# Side-chain chemistry at a minibinder interface with a Thermus DUF4258 protein

This site asks a binder to cover a partly nonpolar surface while accommodating the charges around it. The target, a DUF4258 domain-containing protein from Thermus, exposes valine, threonine and phenylalanine on its strands, bordered by a helix carrying histidine and basic residues, an acidic loop and an arginine-rich tail.

Target sequence: MGSPEYVLTQHAREVLEKRGIPLEWIERALAFPEAVEKDRVDPSLEHRLVRIPERGKVLRVVVNPKSHPMRVVTAFLDRRVVL

Starting minibinder, 94 residues: DDEEEFFSIFFEDEDDDFVLFFAFLDLKKGKYKLQAIVNGEDGIYTGTKIVKAPKSKKEAKKVFADFAIKVLKKLGLEELIEELKEKVKKLEEQ

The two are predicted to dock like this:
Amino acid sequence: MGSPEYVLTQHAREVLEKRGIPLEWIERALAFPEAVEKDRVDPSLEHRLVRIPERGKVLRVVVNPKSHPMRVVTAFLDRRVVL
Amino acid sequence: DDEEEFFSIFFEDEDDDFVLFFAFLDLKKGKYKLQAIVNGEDGIYTGTKIVKAPKSKKEAKKVFADFAIKVLKKLGLEELIEELKEKVKKLEEQ
């Protein structure tokens, strides 16, 4: 299955490289999120979450899905979340 | 015609906590979107402000800095304001 079309902010591209987050994990979260949360404050943002068994943590992808293509604003391993 | 000018400022510590500010420009709609994403001890804070597109890059940087400083004060992160101002100044030089 192909993932949805997306773009990354320059910040997101840089931080994913620095933190060793492969695009495959981002694409997994965009295509097959285990949870989707609307942002509590910004209606343009969604948070898509997926477990990363390789790291024992949850990846949180902050995305603007109303942008065309959708824009990944940032992503990080969120140590405070259990799915 | 629709090209966005982007500013971003990012602070990160050892625990993957971070402070992130964006400015997005939509010339077609004449709007300027300021966005904050902060991951800290109390979880995630987000903030967004949409204003009329600034008339110049200098005004755009001023509006961005003012937004970011307000967020830092709201979150009790005033110790970052000096470094924020330095980072904004570097945006003007590029």

All structures and effects described here are model predictions, untested by experiment. Each mutant is made from, and compared with, the best design so far, called the reference. Changed residues always belong to the binder, and the partners they touch belong to the target.

## The face of the binder's sheet

The first mutant changes Asp17 to Asn, Gln35 to Thr, Ile44 to Val and Thr46 to Ser. Initially, Asp17 forms salt bridges with target Arg79 and Arg80, Gln35 and Thr46 hydrogen-bond to target Asp42 and Asp39 respectively, and Ile44 lies against His47, Arg60 and Phe76.

Computed binding goes down sharply. Asn17 keeps only a hydrogen bond to Arg79, Val44 reaches only Phe76, and Thr35 loses the hydrogen bond. Lost charge pairing and reduced packing probably both contribute.

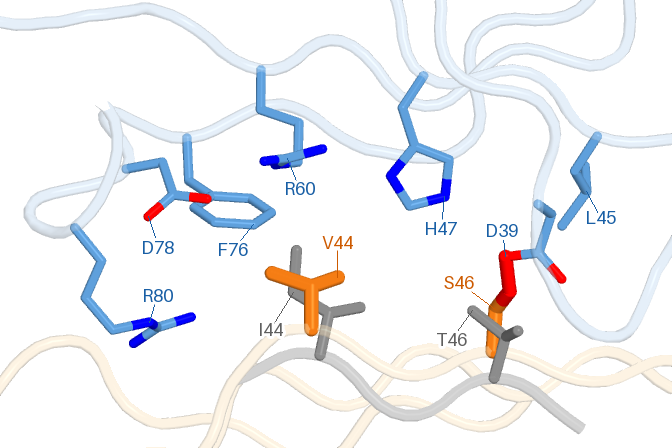
Ile44 to Val and Thr46 to Ser near target Asp39, His47, Arg60 and Phe76, with old side chains gray, new ones orange and target residues blue. Here and below, any dashes link polar atoms that lie close in one sampled model; the text follows the consensus of the predictions, so the two can differ.

Next come Phe10 to Trp, Phe24 to Ile, Lys33 to Arg and Ile37 to Val. Phe10 rests on target His11 and Val15, Phe24 on Thr9 and Arg71, and Ile37 on Val73, while Lys33 hydrogen-bonds to Ser44.

The predicted effect is strongly negative. The mutant cannot be placed reliably on the target, so its contacts offer no explanation.

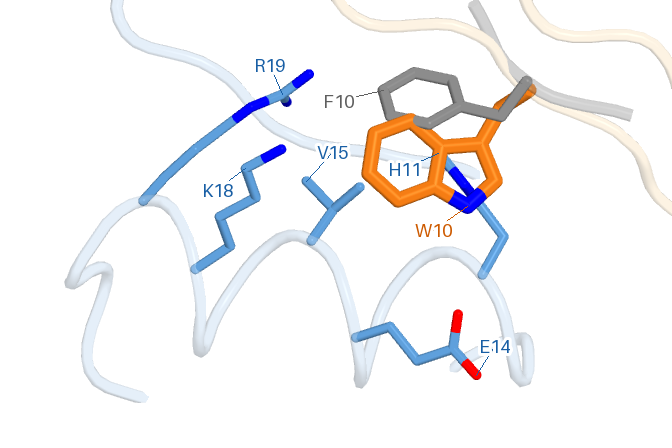
Phe10 to Trp, with target His11, Val15 and Arg19.

Ser8 to His is paired with Thr48 to Leu. Ser8 has no consistent partner, whereas Thr48 touches and hydrogen-bonds to target Asp42.

Computed binding goes up, and both changes enter the reference. His8 lies against target Gln10 and His11, Leu48 still touches Asp42 without the hydrogen bond, and binder Glu41 gains a backbone hydrogen bond to Arg80. Added coverage of the target helix is a plausible cause, although neither change is tested alone.

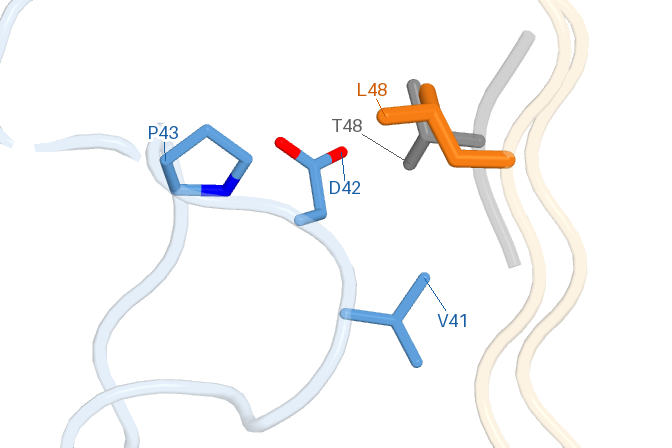
Thr48 to Leu beside target Val41, Asp42 and Pro43.

## The strands beside the acidic loop

The next mutant changes Asp17 to Tyr and Lys33 to Arg. In this reference, Asp17 pairs with target Arg79, and Lys33 forms a salt bridge with target Asp42 and a hydrogen bond with Ser44.

Here the predicted effect is negative. Both new side chains merely graze the former partners. Tyrosine lacks the charge that complements arginine, and the broader tip of Arg33 may fit the acidic loop less well than a compact amino group.

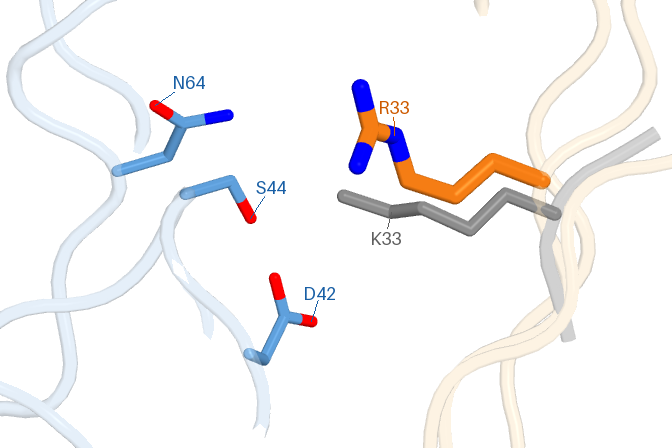
Lys33 to Arg, with target Asp42, Ser44 and Asn64.

Gln35 to Thr, Gly40 to Ser, Thr46 to Ser and Ile81 to Leu follow. Gln35 hydrogen-bonds to target Asp42, the Gly40 backbone to Arg80 and Thr46 to Asp39. Ile81, in a helix, has no regular target partner.

Computed binding is essentially unchanged, and the reference stays. Thr35 gives up the hydrogen bond, both serines preserve theirs, and binder Leu48 gains contact with Val41. The Gln35 bond therefore appears dispensable.

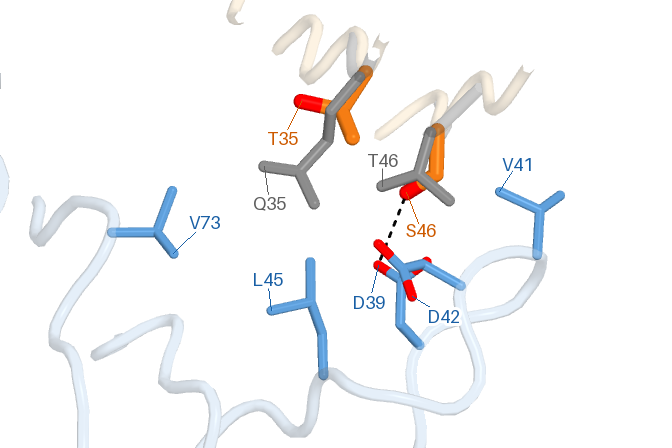
Thr46 to Ser and Gln35 to Thr near target Asp39, Val41 and Asp42.

Another mutant combines Ile37 to Val with Thr46 to Ser. Ile37 now sits lightly against target Val62, Val73 and Thr74, and Thr46 bonds to Asp39.

This pair sends computed binding down. Ser46 retains the bond and touches Val41, while Val37 only brushes Thr74. Because Ser46 is tolerated in the preceding mutant, the shorter reach of valine is the likelier cause.

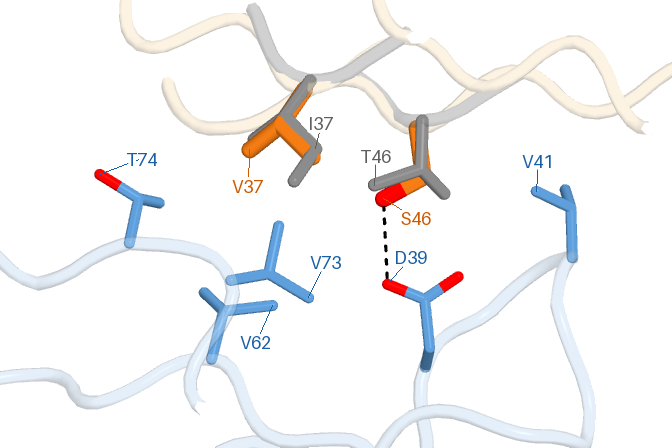
Thr46 to Ser and Ile37 to Val, with target Asp39, Val62, Val73 and Thr74.

Asp1 to Glu, Lys33 to Gln, Asn39 to Glu and binder Asp42 to Ala are made together. Asp1 skims the target around Ser67, Lys33 engages the acidic loop, Asn39 rests on Phe76, and the binder's Asp42 just reaches Arg80.

A large negative effect is predicted, with no dependable bound arrangement. Removing the lysine charge or placing a carboxylate against Phe76 could be costly, but both explanations are conjecture.

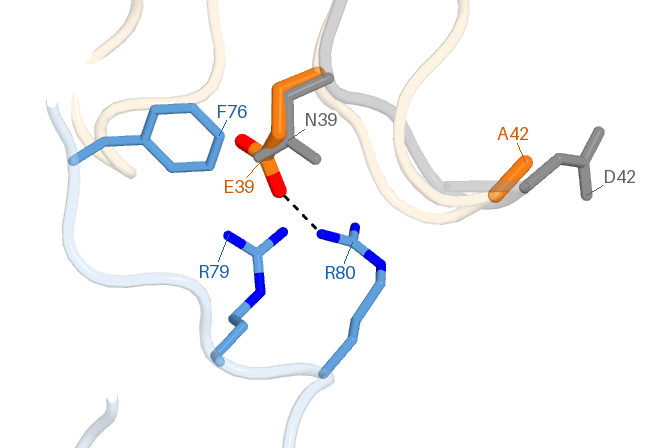
Binder Asn39 to Glu and Asp42 to Ala near target Phe76, Arg79 and Arg80.

## The aromatic row of the second strand

Glu5 to Lys accompanies Phe22 to Ser. Glu5 hydrogen-bonds to the backbone of target Gln10, and Phe22 covers Thr9, His11 and Val73.

Computed binding drops steeply. Ser22 makes no lasting contact, Lys5 only grazes Thr9, and binder His8 and Phe24 lose contact with Gln10 and Arg71 respectively. Serine probably leaves a gap in the interface, and lysine cannot replace glutamate as a hydrogen-bond acceptor.

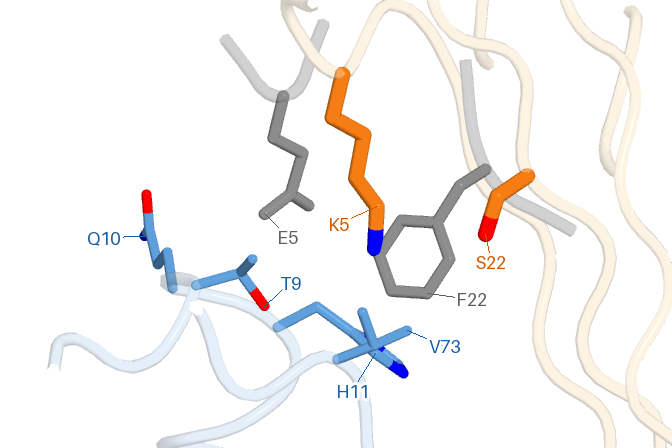
Glu5 to Lys and Phe22 to Ser, with target Thr9, Gln10, His11 and Val73.

The following mutant carries Asp1 to Tyr, Glu4 to Arg, Phe18 to Tyr and Phe24 to Trp. Asp1 and Glu4 lie loosely by target Ser67 and Arg71 respectively, while Phe18 contacts Phe76 and Phe24 contacts Arg71.

The predicted effect is large and negative. Tyr18 adds a hydrogen bond to Thr74 and Trp24 reaches Val73, but the salt bridges from binder Glu3 to Arg71 and from binder Glu12 to Arg19 disappear. The larger rings may shift the binder, trading local gains for losses elsewhere.

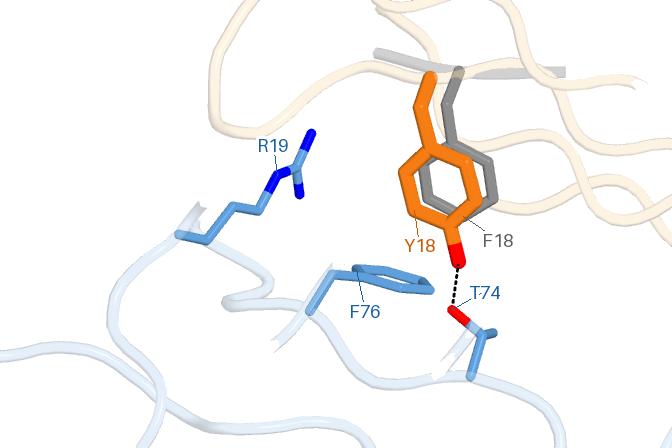
Phe18 to Tyr beside target Arg19, Thr74 and Phe76.

## The charged rim

Asp16 to Gly, Gln35 to Thr, binder Asp42 to Lys and Ile81 to Phe form the next set. Asp16 and Ile81 lack stable target contacts, Gln35 bonds to the target's Asp42, and the binder's Asp42 brushes Arg80.

The predicted effect is positive, and all four changes are carried forward. Gly16 and Thr35 touch the target only faintly, and Lys42 and Phe81 have no persistent partner on it. The contacts do not explain the gain, which might arise from the binder's conformation or its reduced negative charge.

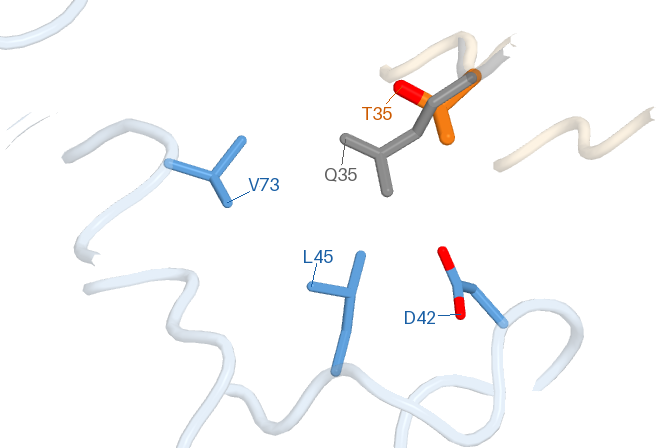
Gln35 to Thr, with target Asp42, Leu45 and Val73.

Lys33 to Arg is then combined with Gly40 to Ser. Lys33 holds target Asp42 and Ser44, and the Gly40 backbone bonds to Arg80.

Computed binding goes down. Ser40 preserves the backbone bond, whereas Arg33 keeps the salt bridge but loses Ser44. That loss is the more plausible cause, since Ser40 also occurs in the earlier neutral mutant.

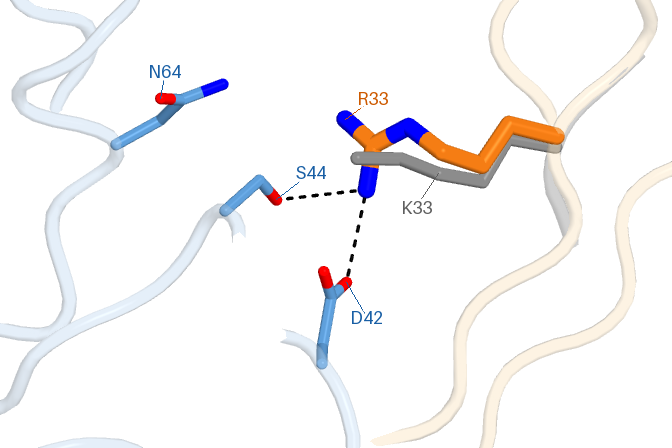
Lys33 to Arg near target Asp42, Ser44 and Asn64.

Asp17 to Tyr and Lys33 to Arg return on the current reference. Here Asp17 pairs with both target Arg79 and Arg80, and Lys33 with target Asp42 and Ser44.

Again the predicted effect is negative. Tyr17 offers just a hydrogen bond to Arg79, and Arg33 pairs with Asp42 but misses Ser44. Extra packing by binder Phe24 and Leu48 apparently fails to compensate.

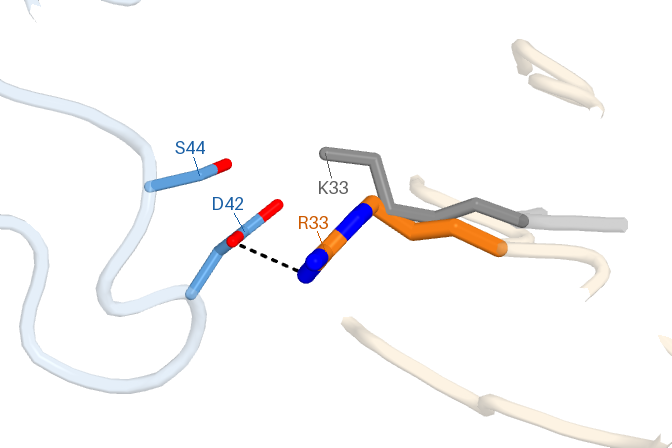
Lys33 to Arg alongside target Asp42 and Ser44.

## The nonpolar centre and the adjoining helix

Phe22 to Ile is made with Ile37 to Leu. Phe22 lies across target Thr9, His11 and Val73, and Ile37 lightly meets Val62, Val73 and Thr74.

Computed binding goes up, making this mutant the reference. Ile22 retains Thr9 and Val73, and Leu37 keeps the same light contacts. Binder Glu5 gains a hydrogen bond to the His11 backbone, and binder Ile44 gains contact with His47. Together the two aliphatic side chains may let the sheet settle more closely.

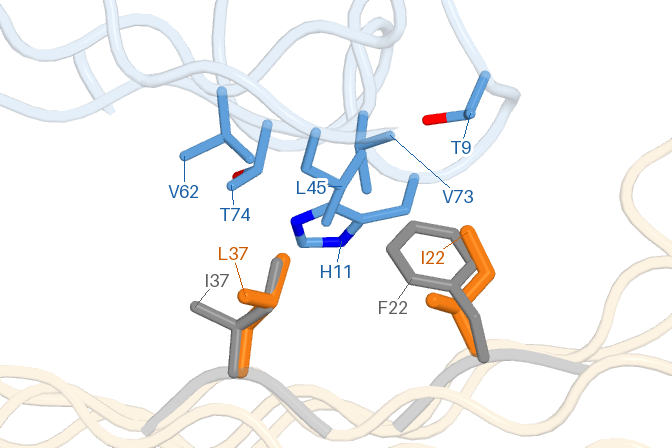
Phe22 to Ile and Ile37 to Leu, with target Thr9, His11, Val62 and Val73.

The next changes are Glu5 to Asp, Glu12 to Ile, Leu20 to His and Leu48 to Ala. Glu5 bonds to the target backbone at Gln10 and His11, Glu12 pairs with Lys18 and Arg19, Leu20 contacts His11 and Thr74, and Leu48 contacts target Asp42.

The predicted effect is severely negative, and no trustworthy complex emerges. Shortened side chains, lost charge pairing and a polar ring in the centre are all possible causes.

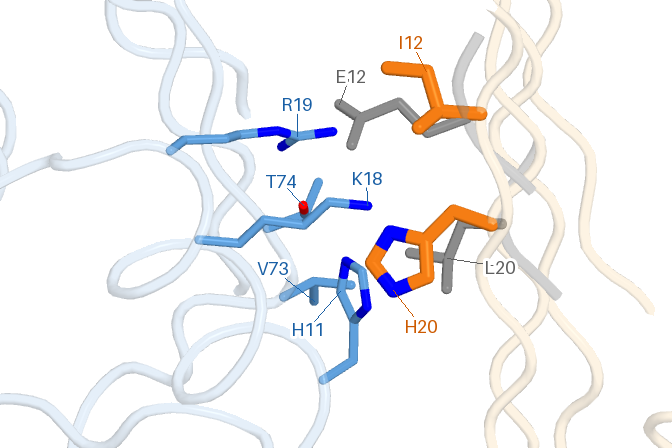
Glu12 to Ile and Leu20 to His, laid onto the reference's pose, with target His11, Lys18, Arg19 and Thr74.

Ile22 to Phe, Lys33 to Arg, Leu37 to Asn and Ile44 to Tyr are introduced together. Ile22 touches target Thr9 and Val73, Lys33 holds the acidic loop, Leu37 skims the strands around Val73, and Ile44 meets His47 and Arg60.

Computed binding goes far down, and the binder's placement becomes uncertain. Phe22 is accommodated in earlier references, so suspicion falls more on the other changes, including polar Asn37 and bulky Tyr44.

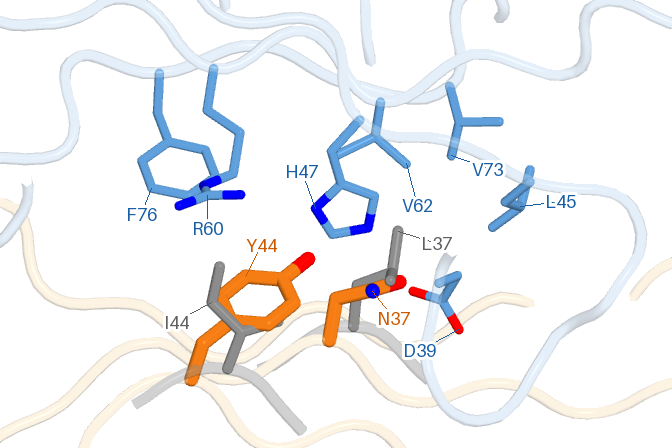
Ile44 to Tyr and Leu37 to Asn near target His47, Arg60, Val62 and Val73.

A further mutant joins Phe18 to Tyr with Ile22 to Val. Phe18 rests against target Phe76, and Ile22 against Thr9 and Val73.

The predicted effect is strongly negative, leaving no reliable geometry to inspect. The added hydroxyl may be awkward to accommodate, or valine may underfill the centre. Both mutants containing Tyr18 fare poorly, but neither isolates it.

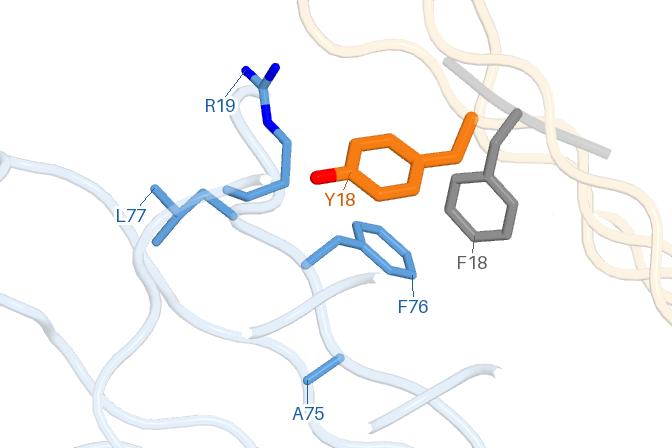
Phe18 to Tyr, with target Arg19, Ala75, Phe76 and Leu77.

Glu12 to Pro comes with Asp17 to Asn. Glu12 forms salt bridges with target Lys18 and Arg19, as Asp17 does with Arg79 and Arg80.

With these changes, computed binding goes down. Only glancing contacts remain at either position, and binder Ile22 shifts from Thr9 and Val73 to His11. Lost charge complementarity is the likely reason, and proline may also distort the first strand.

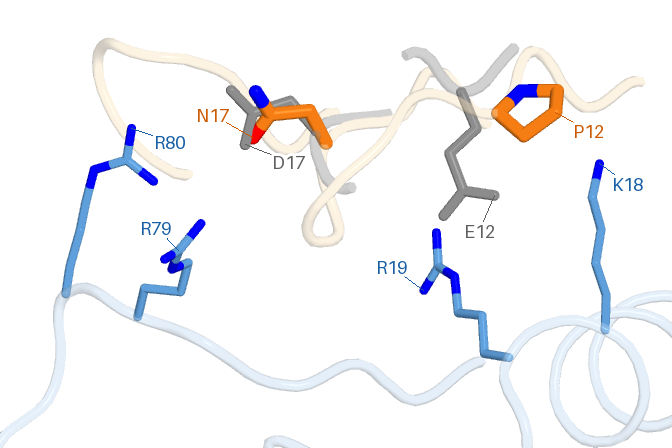
Asp17 to Asn and Glu12 to Pro near target Lys18, Arg19, Arg79 and Arg80.

Phe10 to Glu is paired with Leu20 to Phe. Both original residues touch target His11, with Phe10 also covering Val15 and Leu20 covering Thr74.

Computed binding falls by a wide margin. Glu10 gains a salt bridge with Arg19 but leaves Val15, and Phe20 adds Val73, while binder Ile44 and Thr46 lose His47 and Val41 respectively. An exposed ion pair may not repay the lost nonpolar cover, and the larger ring may lift the sheet's far edge.

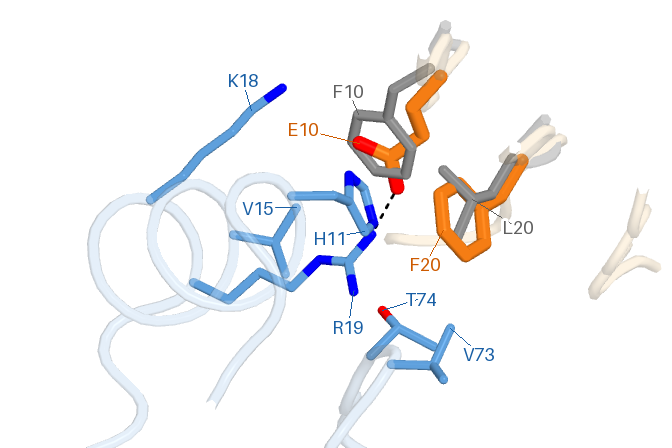
Phe10 to Glu and Leu20 to Phe, with target His11, Val15, Arg19 and Thr74.

## The interface as a whole

The best design overall carries Ser8 to His, Asp16 to Gly, Phe22 to Ile, Gln35 to Thr, Ile37 to Leu, Asp42 to Lys, Thr48 to Leu and Ile81 to Phe. Its computed binding is far above that of the start, and its interface is predicted with confidence.

Final sequence: DDEEEFFHIFFEDEDGDFVLFIAFLDLKKGKYKLTALVNGEKGIYTGLKIVKAPKSKKEAKKVFADFAIKVLKKLGLEELFEELKEKVKKLEEQ

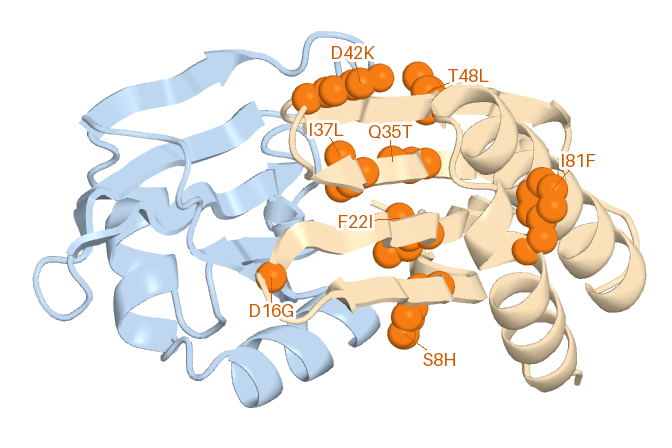
The whole final complex, with the target pale blue, the binder pale orange and side chains that differ from the start as orange spheres.

The predictions favor a fitted nonpolar centre bordered by complementary charges, although the grouped changes make each positional preference an inference. On the binder, Phe10 and Leu20 cover target His11, Phe18 meets Phe76, and Ile22 and Phe24 cover Thr9 and Val73. Medium-sized aliphatic side chains suit binder positions 37 and 44, and histidine at position 8 extends contact with the target helix.

Around the rim, the predictions favor binder Glu12 facing Lys18 and Arg19, Asp17 facing Arg79 and Arg80, Glu5 reaching the target backbone, and Lys33 engaging target Asp42 and Ser44. They disfavor neutralizing these charges, substituting arginine at position 33, placing small or polar residues in the centre, and enlarging its phenylalanines. A new hydrogen bond or salt bridge appears to be worth little when established contacts are lost along with it.